Q: The target is a DUF2203 family protein from Bacteria, and the binder is an 88-residue minibinder. What are the two starting sequences?

A: Both are listed here, each numbered from 1 along its own chain.
Target sequence: MSFRFDRHYTVAQAQALLPRVQQTLARLRELRKAINRFNSQVTRQFPLGFDLGGPALHRHIRRQLEWEDILRNLDDQCIIVRDLDRGLVDFPSLREGREVFLCWEEGEPQIAYWHDLDAGYAGRQPL
Starting binder, the first template: SKEILYKADALLIILQQILKALGDYPDDPVVKKVRKVFDELKELIRKDAPDEALKKEIKEVKKVLAEVKKKFGKNKKIKEILKVYEKN

The two are predicted to dock like this:
């Protein structure tokens, strides 16, 4: 029997990560805002001969790279951000030998819920 | 150098806009070439590659942009994107 995920978290392990996860979610939201603002400028000004190249574009490229790096790092850790705005996050775990998700939504003081891999937030149950 | 790096940055945005404009054709051979040079250029920028590596990739990007112009040059969005590229 093979597992779907390479890493599994106990409740204590996932709980210990929450301060860093919260910081990561805040950074992702900040990056998304800055990236979307710049992309809107490019889209509106591109037909008008937007002047490319320089420190502003370079900063934008670096923000895109940081966004990708953060997402790759989360994926490598098997930490799943289901909804960035809500701060809905799943951590793979084992419950009686079966793969499940520990489910946390930002604002909840601790890891307190789980659900089956296919059940989603609506199917979550108390630990 | 900053000059070569800023040129690479500008080309990356040009390639990004082309991929967006041709999003309906992900399996087109030219679109795949655009994706390939986009990904390769992005990696060189990420690792602060030396000027020689950037210059070599910029030449490949220009070859692919010529293919885009040949196949998709009548597309209104592609025309606009290529005008920006050719101006720089």
């Amino acid at each position: 029997m093979s597992f779907r995920f390479d890493r599994h978290y106990t409740v204590a392990q996932a709980q210990a990560l929450l301060p860093r996860v919260q910081q990561t979610l805040a950074r992702l939201r900040e990056l998304r805002k800055a990236i979307n603002r710049f992309n809107s400028q490019v889209t509106r000004q591109f037909p008008l001969g937007f002047d490319l190249g320089g420190p502003a574009l370079h900063r934008h490229i670096r923000r895109q790279l940081e966004w990708e790096d953060i997402l790759r790092n989360l994926d490598d850790q098997c930490i799943i951000v289901r909804d960035l705005d809500r701060g809905l996050v799943d951590f793979p775990s084992l419950r009686e030998g079966r793969e499940v998700f520990l489910c946390w939504e930002e604002g909840e003081p601790q890891i307190a819920y789980w659900h089956d891999l296919d059940a989603g937030y609506a199917g979550r149950q108390p630990l | 150098s900053k000059e070569i790096l800023y040129k690479a940055d500008a080309l990356l945005i040009i390639l990004q806009q082309i991929l967006k404009a041709l999003g309906d054709y992900p399996d087109d051979p030219v679109v795949k070439k655009v994706r390939k040079v986009f990904d390769e250029l992005k990696e060189l920028i990420r690792k602060d590659a030396p000027d020689e590596a950037l210059k070599k990739e910029i030449k490949e990007v220009k070859k692919v942009l010529a293919e885009v112009k040949k196949k998709f040059g009548k597309n209104k969005k592609i025309k606009e994107i290529l005008k920006v590229y050719e101006k720089n």
The structures and the changes in binding discussed below are a computational model's predictions, not laboratory observations.

Q: Trial 1 makes D9G/A10R/E80D/N88Q. D9 and A10 sit on the binder's helix 1, E80 on helix 4, and N88 at the chain's end. What happens?

A: The quadruple mutant underperforms in silico, so the template stays as it was. In the template, D9 hydrogen-bonds to the target's H58 and packs against L57, H58 and I61. G9 has no side chain to do this and keeps only faint contact with L57 and I61. R10 still packs on the target's L52, as A10 did. D80 loses a slight contact with P47, and Q88 stays marginal near L52. The loss at position 9 is the largest change in contacts and probably matters most, though the four mutations were not separated.

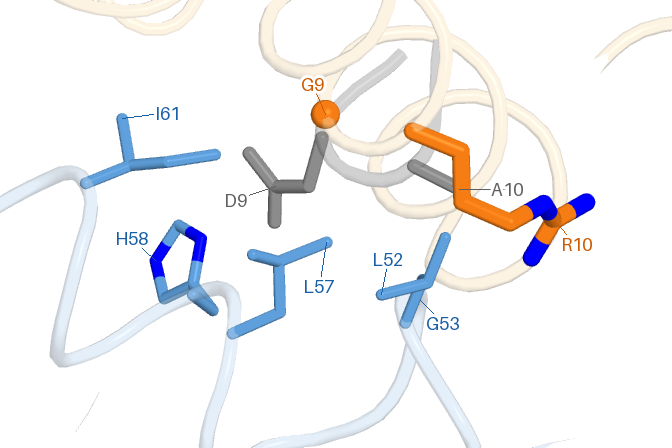
Close-up of D9G and A10R, with the old side chains in gray, the new ones in orange and the target's L52, G53, L57, H58 and I61 in blue. Each close-up shows one of several predicted models, with close polar atoms joined by dashes; the text goes by what most predictions agree on, which may be fewer bonds.

Q: Trial 2 makes L5M/Y6L/R46V, with two mutations on helix 1 and one on helix 2. What is the effect?

A: Predicted affinity falls sharply, and the template is kept. Before the change, L5 packs on the target's H58, while Y6 covers G53, G54, P55 and H58. R46 lies over L65 and forms salt bridges with the acids E68 and D69. The model finds no binding mode it trusts for the triple mutant, so there are no new contacts to compare. V46 cannot pair with those acids, which is a likely part of the problem, but the mutations at positions 5 and 6 may share the blame.

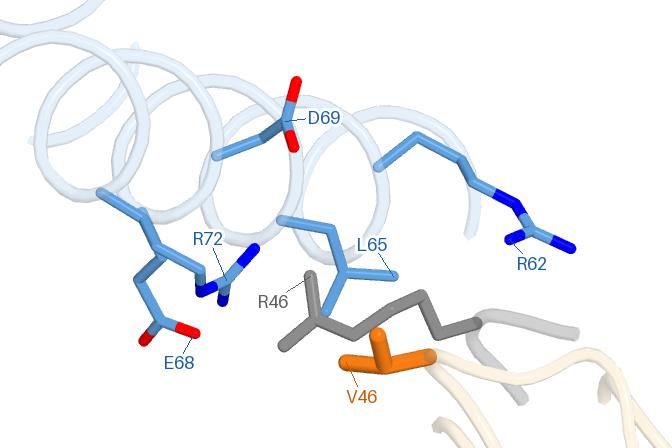
Close-up of R46V with the target's R62, L65, E68, D69 and R72.

Q: Trial 3 makes D9Y/D48N/V84A. D9 is on helix 1, D48 in the loop after helix 2, and V84 on helix 4. How does it fare?

A: It is expected to reduce affinity by a large margin, and the template does not change. Two of the three mutations remove a negative charge: D9 hydrogen-bonds to the target's H58, and D48 forms a salt bridge with its R62. The third trims V84, which packs on F46 and L52. No reliable pose emerges for the mutant, so its contacts are unknown. Losing both acids plausibly hurts, but the trial cannot say which mutation weighs most.

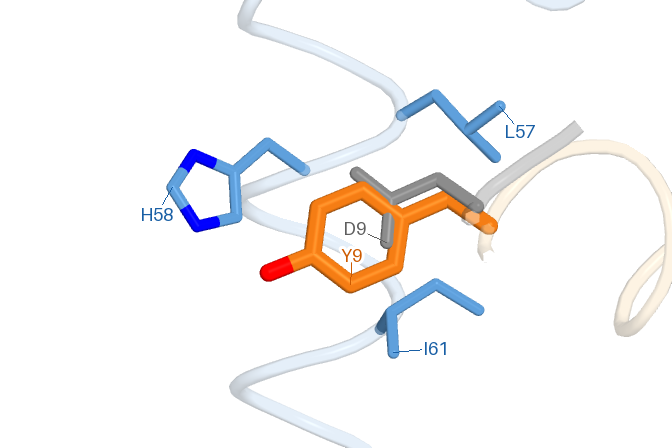
Close-up of D9Y with the target's L57, H58 and I61.

Q: Trial 4 makes Y6R/I13V/K42L/R46E, two mutations on helix 1 and two on helix 2. Does the binder tolerate them?

A: The predicted effect is strongly negative, and the template stands. The binder also settles into a different pose, so its contacts shift as a set. R6 now packs on the target's D51 instead of the G53 to P55 stretch and H58, and V13 keeps L57 but loses I61. Before, K42 and R46 both pack on L65 and pair with acids, K42 with E68 and R46 with E68 and D69. In the new pose L42 packs on R62, and E46 forms a salt bridge with that same arginine. Swapping a positive charge for a negative one opposite E68 and D69 probably disfavors the original pose.

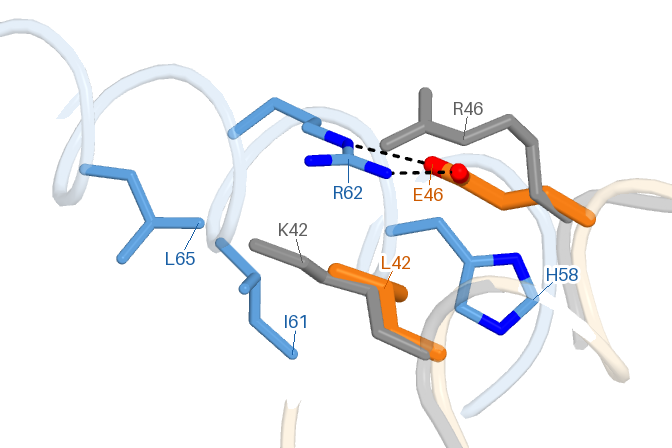
Close-up of R46E and K42L, the old binder laid onto the new pose, with the target's H58, I61, R62 and L65.

Q: Trial 5 makes I13V/R46V/K87R, on helices 1, 2 and 4 in turn. What does the model say?

A: It underperforms in silico by a wide margin, leaving the template in place. V13 still packs on the target's L57 but no longer on I61. V46 still packs on L65, yet both salt bridges, to E68 and D69, are gone. On helix 4, R87 gains only a faint touch on L48 and G49. The missing charge pairing at position 46 is a reasonable explanation, with the shorter side chain at 13 a possible contributor.

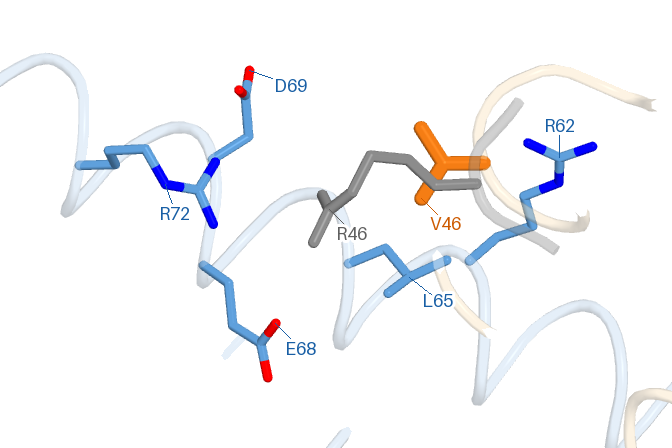
Close-up of R46V with the target's R62, L65, E68, D69 and R72.

Q: Trial 6 makes Q16V/K42R/N88H, on helix 1, helix 2 and the chain's end. Is the result different?

A: Predicted affinity falls, and the template is retained. R42 reproduces what K42 does, packing on the target's L65 and pairing with E68. H88 even gains a hydrogen bond to the backbone of L52 and packs there. Against that, V16 loses a slight contact with Q64, and the unmutated I13 no longer packs on I61. These small losses do not clearly explain the result, given the gain at the chain's end.

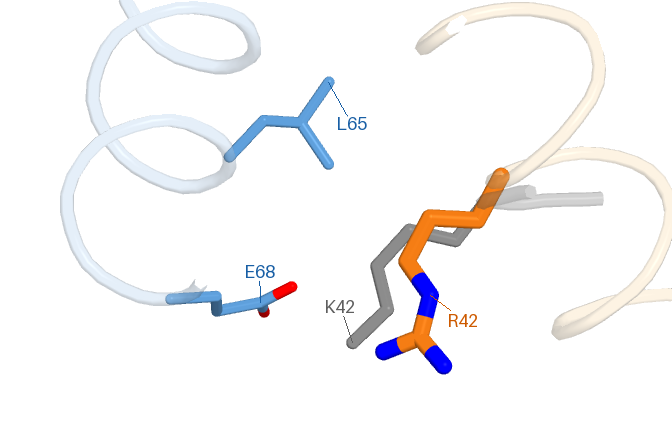
Close-up of K42R with the target's L65 and E68.

Q: Trial 7 makes L5V/R46L/V84S, on helices 1, 2 and 4. What follows?

A: This combination is expected to reduce affinity greatly, so the template remains. V5 has only a weak hold on the target's H58, where L5 packs properly. L46 keeps its contact with L65 but cannot form the salt bridges R46 makes with E68 and D69. S84, small and polar, still packs on F46 but loses L52. K87, though unmutated, picks up packing on G49. An uncharged side chain facing two acids is again a likely cause, though not an isolated one.

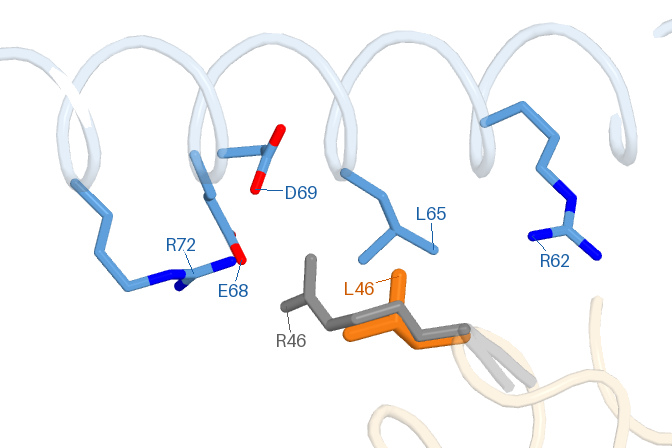
Close-up of R46L with the target's R62, L65, E68, D69 and R72.

Q: Trial 8 makes Q17N/E80M/I81P/K87E. Q17 is on helix 1, and the other three are on helix 4. How does the mutant compare?

A: Predicted affinity is essentially unchanged, and the template carries on. Q17 and I81 both pack on the target's F46, and their replacements, N17 and P81, make only slight contact with it. M80, by contrast, packs on F46 and P47, where E80 has just a weak touch on P47. Position 87 has no lasting contact before or after. The hydrophobic gain at 80 may offset the losses around F46.

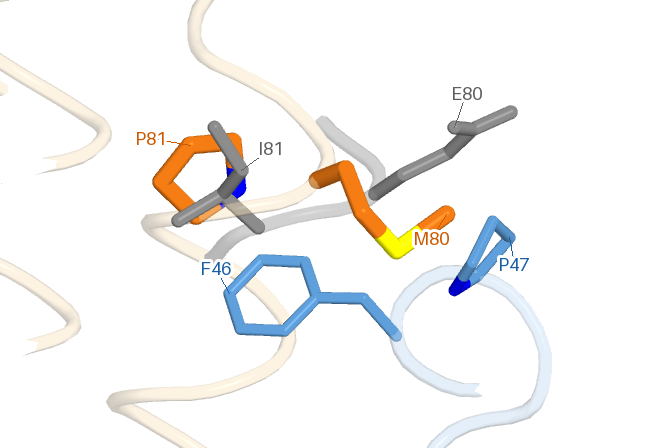
Close-up of E80M and I81P with the target's F46 and P47.

Q: Trial 9 makes K20A/K42G/E80Y, on helices 1, 2 and 4. What is its effect?

A: The predicted effect is negative, and the template holds. K20 does not touch the target, and neither does A20. G42 has no side chain, so the salt bridge K42 forms with the target's E68 disappears and little contact with L65 is left. Y80 does gain packing on P47 and a hydrogen bond to its backbone, but the unmutated Q17 lets go of F46. The lost charge pair at 42 probably outweighs the gain at 80.

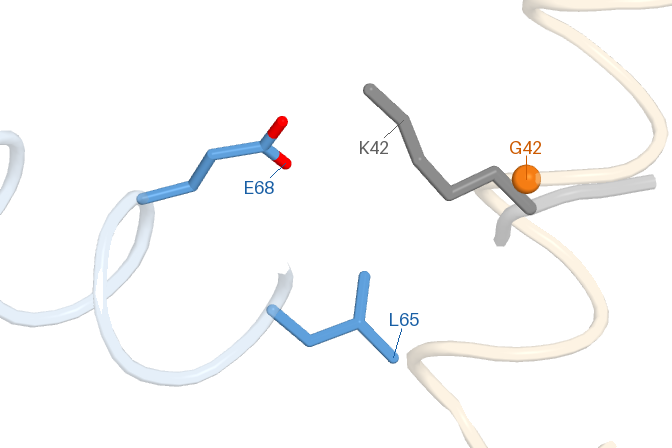
Close-up of K42G with the target's L65 and E68.

Q: Trial 10 makes Y6F/Q17N/K42I, two mutations on helix 1 and one on helix 2. What changes?

A: Predicted affinity drops steeply, and the template is unaltered. F6 packs on the same target residues as Y6: G53, G54, P55 and H58. N17 nearly loses F46. I42 still packs on L65 but has no charge to offer E68. That lost salt bridge is a plausible factor, yet the contacts alone do not account for so large a fall, and the loss of Y6's hydroxyl cannot be ruled out.

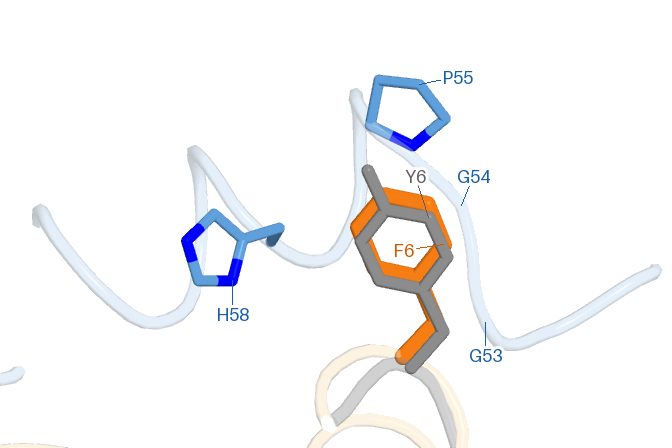
Close-up of Y6F with the target's G53, G54, P55 and H58.

Q: Trial 11 makes Y6R/D9E/I13F, all on helix 1. What does the prediction show?

A: It outperforms the template in silico and replaces it, so R6, E9 and F13 are carried forward. F13 packs on the target's F38, V42, F46, L52, L57 and H60, whereas I13 reaches only L57 and I61. E9 keeps the hydrogen bond to H58 and adds a salt bridge with R62. R6 trades contact with G53, G54 and P55 for a hydrogen bond to the backbone of G53, still packing on H58. Elsewhere, Q16 gains a hydrogen bond to Q64, while L5 loses H58 and R46 loses its packing on L65. The large aromatic side chain at 13 fits this greasy surface and likely helps, but the three mutations arrive together.

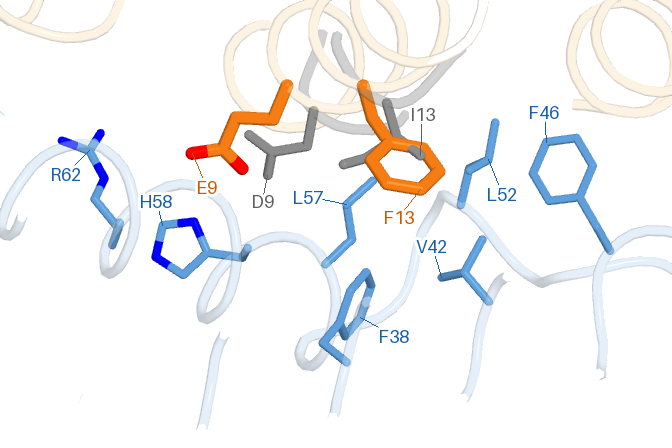
Close-up of I13F and D9E with the target's F38, V42, F46, L52, L57, H58 and R62.

Q: Trial 12, on the new template, makes F13L/K42R/V84A, on helices 1, 2 and 4. How does it do?

A: It is expected to reduce affinity, and the template keeps its place. L13 holds on to the target's L57 alone, out of the six residues F13 packs against. R42 matches K42, with the same packing on L65 and E68 and the same salt bridge to E68. A84 loses both F46 and L52, while R46 regains L65. The smaller hydrophobic side chains at 13 and 84 probably cover too little surface, though their shares are not separated.

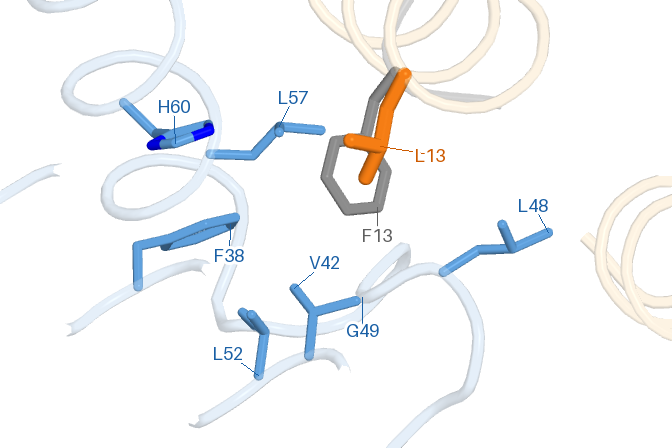
Close-up of F13L with the target's F38, V42, L48, G49, L52, L57 and H60.

Q: Trial 13 makes R6L/E9V/K42R, two mutations on helix 1 and one on helix 2. What is predicted?

A: A large loss of affinity is predicted, so the template is untouched. R6 hydrogen-bonds to the backbone of the target's G53 and packs on H58. E9 hydrogen-bonds to H58, packs on H58 and I61, and pairs with R62. The model cannot place the mutant with any certainty, so what replaces those contacts is unknown. V9 can neither hydrogen-bond through its side chain nor carry a charge, which is a likely weakness here.

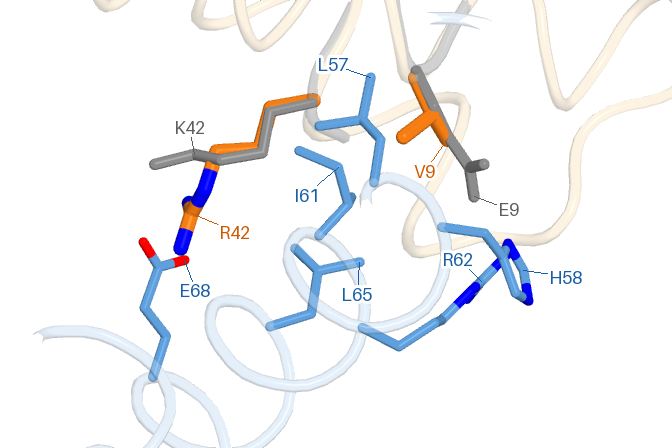
Close-up of E9V and K42R, the variant laid onto the earlier design's pose, with the target's L57, H58, I61, R62, L65 and E68.

Q: Trial 14 makes E9R/F13A/R46K, again with two mutations on helix 1 and one on helix 2. What is the outcome?

A: The mutant falls far behind the template in silico, and the template stays. R9 puts a positive charge where E9 pairs with the target's R62, and A13 removes the aromatic ring that packs on F38, V42, F46, L52, L57 and H60. K46 keeps the positive charge that faces E68 and D69. No dependable pose results. Like charges near R62 would be unfavorable, and the lost ring could be equally costly.

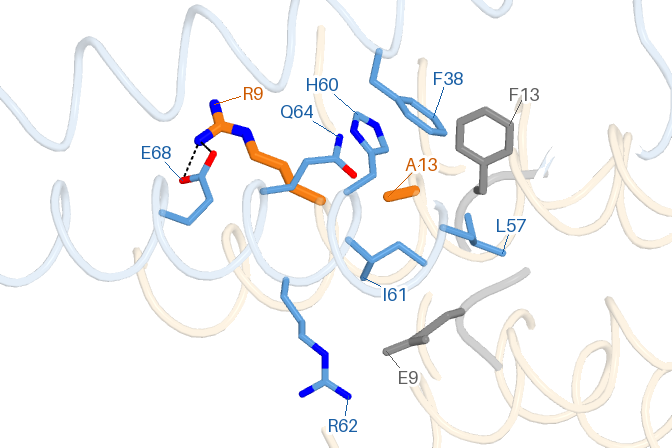
Close-up of F13A and E9R with the target's F38, L57, H60, I61, R62, Q64 and E68.

Q: Trial 15 makes R6Y/E52A/L54K/E80I. Position 6 is on helix 1, 52 and 54 are on helix 3, and 80 is on helix 4. Where does this lead?

A: Predicted affinity rises, and the mutant becomes the template, with Y6, A52, K54 and I80 carried forward beside E9 and F13. Y6 packs on the target's G54, P55 and H58, giving up the hydrogen bond R6 makes to the backbone of G53. I80 packs on F46, which E80 hardly meets. Positions 52 and 54 touch nothing on the target before or after. The added nonpolar contact at 80 and the broader packing at 6 may both help, but no trial isolates either.

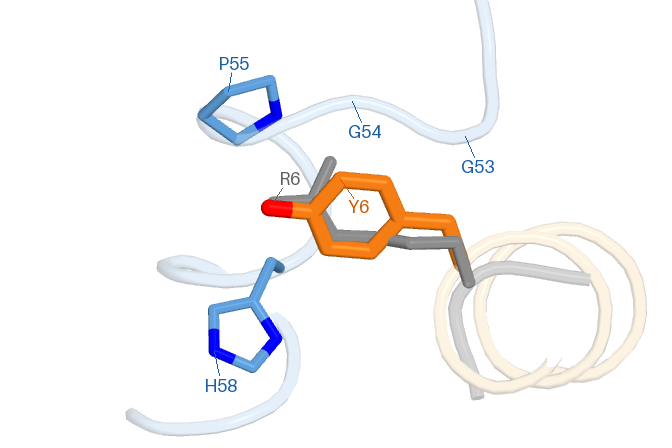
Close-up of R6Y with the target's G53, G54, P55 and H58.

Q: Trial 16 makes E9A/F13L/I14Y/Q16P, all on helix 1. Can the helix take them?

A: The predicted effect is strongly negative, and the template is kept. Each mutation alters a residue in contact with the target: E9 bonds to H58 and packs on H58 and I61, F13 packs on F38, V42, L52, L57 and H60, I14 packs on L52, and Q16 hydrogen-bonds to Q64. The mutant has no trustworthy pose. Proline fits poorly inside a helix, so P16 may disturb the very segment that carries these contacts, on top of the side chains lost.

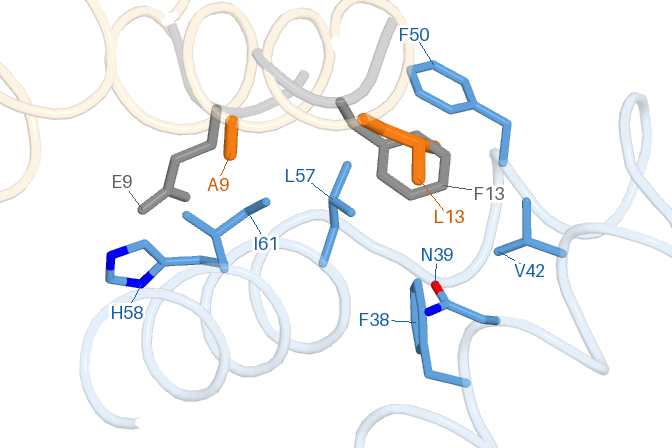
Close-up of F13L and E9A with the target's F38, N39, V42, F50, L57, H58 and I61.

Q: Trial 17 makes E9D/K47E/A52E/N88Q, on helices 1, 2 and 3 and at the chain's end. Does anything shift?

A: Predicted affinity stays about level, and the template is not replaced. D9 keeps the hydrogen bond to the target's H58 and the packing on H58 and I61, and adds L57. Q88 still packs on L52 and gains a hydrogen bond to its backbone, while L5 packs on H58 again. Positions 47 and 52 remain clear of the target. Aspartate and glutamate are both acids, which may be why position 9 accepts either.

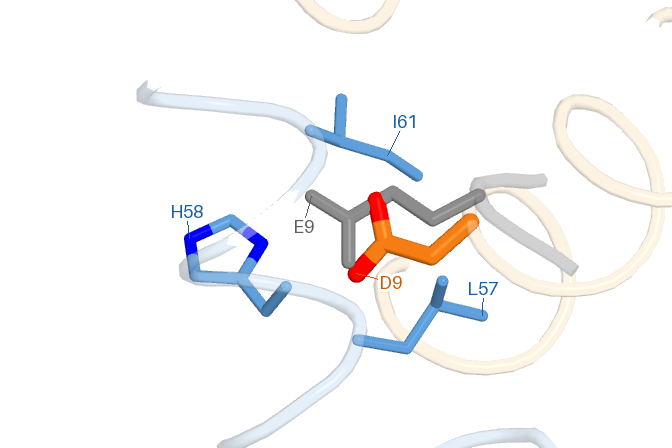
Close-up of E9D with the target's L57, H58 and I61.

Q: Trial 18 makes A10E/L12I/K87M, two mutations on helix 1 and one on helix 4. What is the result?

A: It underperforms in silico, and the template remains. The direct contacts look sound: E10 packs on the target's L52 and L57, I12 still packs on I61, and M87 gains G49. The unmutated I45 also picks up L65. The losses lie elsewhere, where Y6 drops P55 and K42 no longer packs on E68. Those changes are modest, and the contacts do not settle why the prediction worsens.

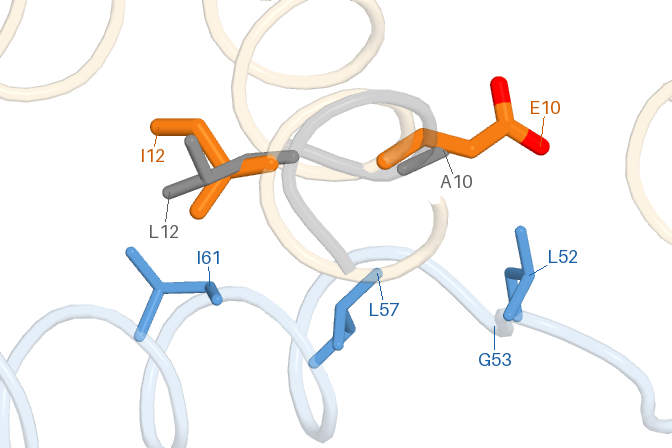
Close-up of A10E and L12I with the target's L52, G53, L57 and I61.

Q: Which design is best overall?

A: The mutant from trial 15 is, and it is predicted to bind better than the starting design. Relative to the start it carries D9E, I13F, E52A, L54K and E80I, with Y6 back to its original identity.
Best design: SKEILYKAEALLFILQQILKALGDYPDDPVVKKVRKVFDELKELIRKDAPDAAKKKEIKEVKKVLAEVKKKFGKNKKIKIILKVYEKN

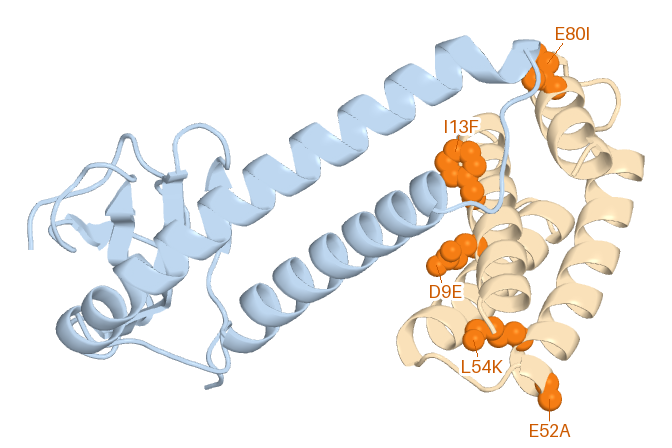
The whole final complex, target in pale blue and binder in pale orange, with the side chains that differ from the start as orange spheres.

Q: What does this target want from a binder?

A: The predictions favor a helix 1 that combines a large aromatic, an acid and a tyrosine. At position 13, phenylalanine spreads over the target's hydrophobic patch of F38, V42, L52 and L57; every trial with valine, leucine or alanine there scores lower, always alongside other mutations. Position 9 wants an acid to hydrogen-bond with H58: aspartate and glutamate look interchangeable, while glycine, tyrosine, valine, arginine and alanine all appear in losing combinations. Position 6 suits tyrosine against G54, P55 and H58. Arginine is workable there, but leucine and phenylalanine occur only in mutants predicted to be much weaker.

Helix 2 should present positive charge to the target's E68 and D69. R46 is the safest choice, since valine, leucine, glutamate and even lysine all coincide with large predicted losses. K42 is also best kept: arginine preserves its contacts but never appears in an improved design, and uncharged replacements lose the salt bridge.

Helix 4 calls for nonpolar side chains around F46 and L52. Isoleucine at 80 is part of an improvement, and methionine there is tolerated. V84 is better not trimmed to alanine or serine, though neither was tested alone.

The things to avoid are removing the acid at 9, shrinking the side chain at 13, and neutralizing or reversing the charge at 46. Because the mutations were always tested in groups, these are preferences suggested by the model, not proven single-residue effects.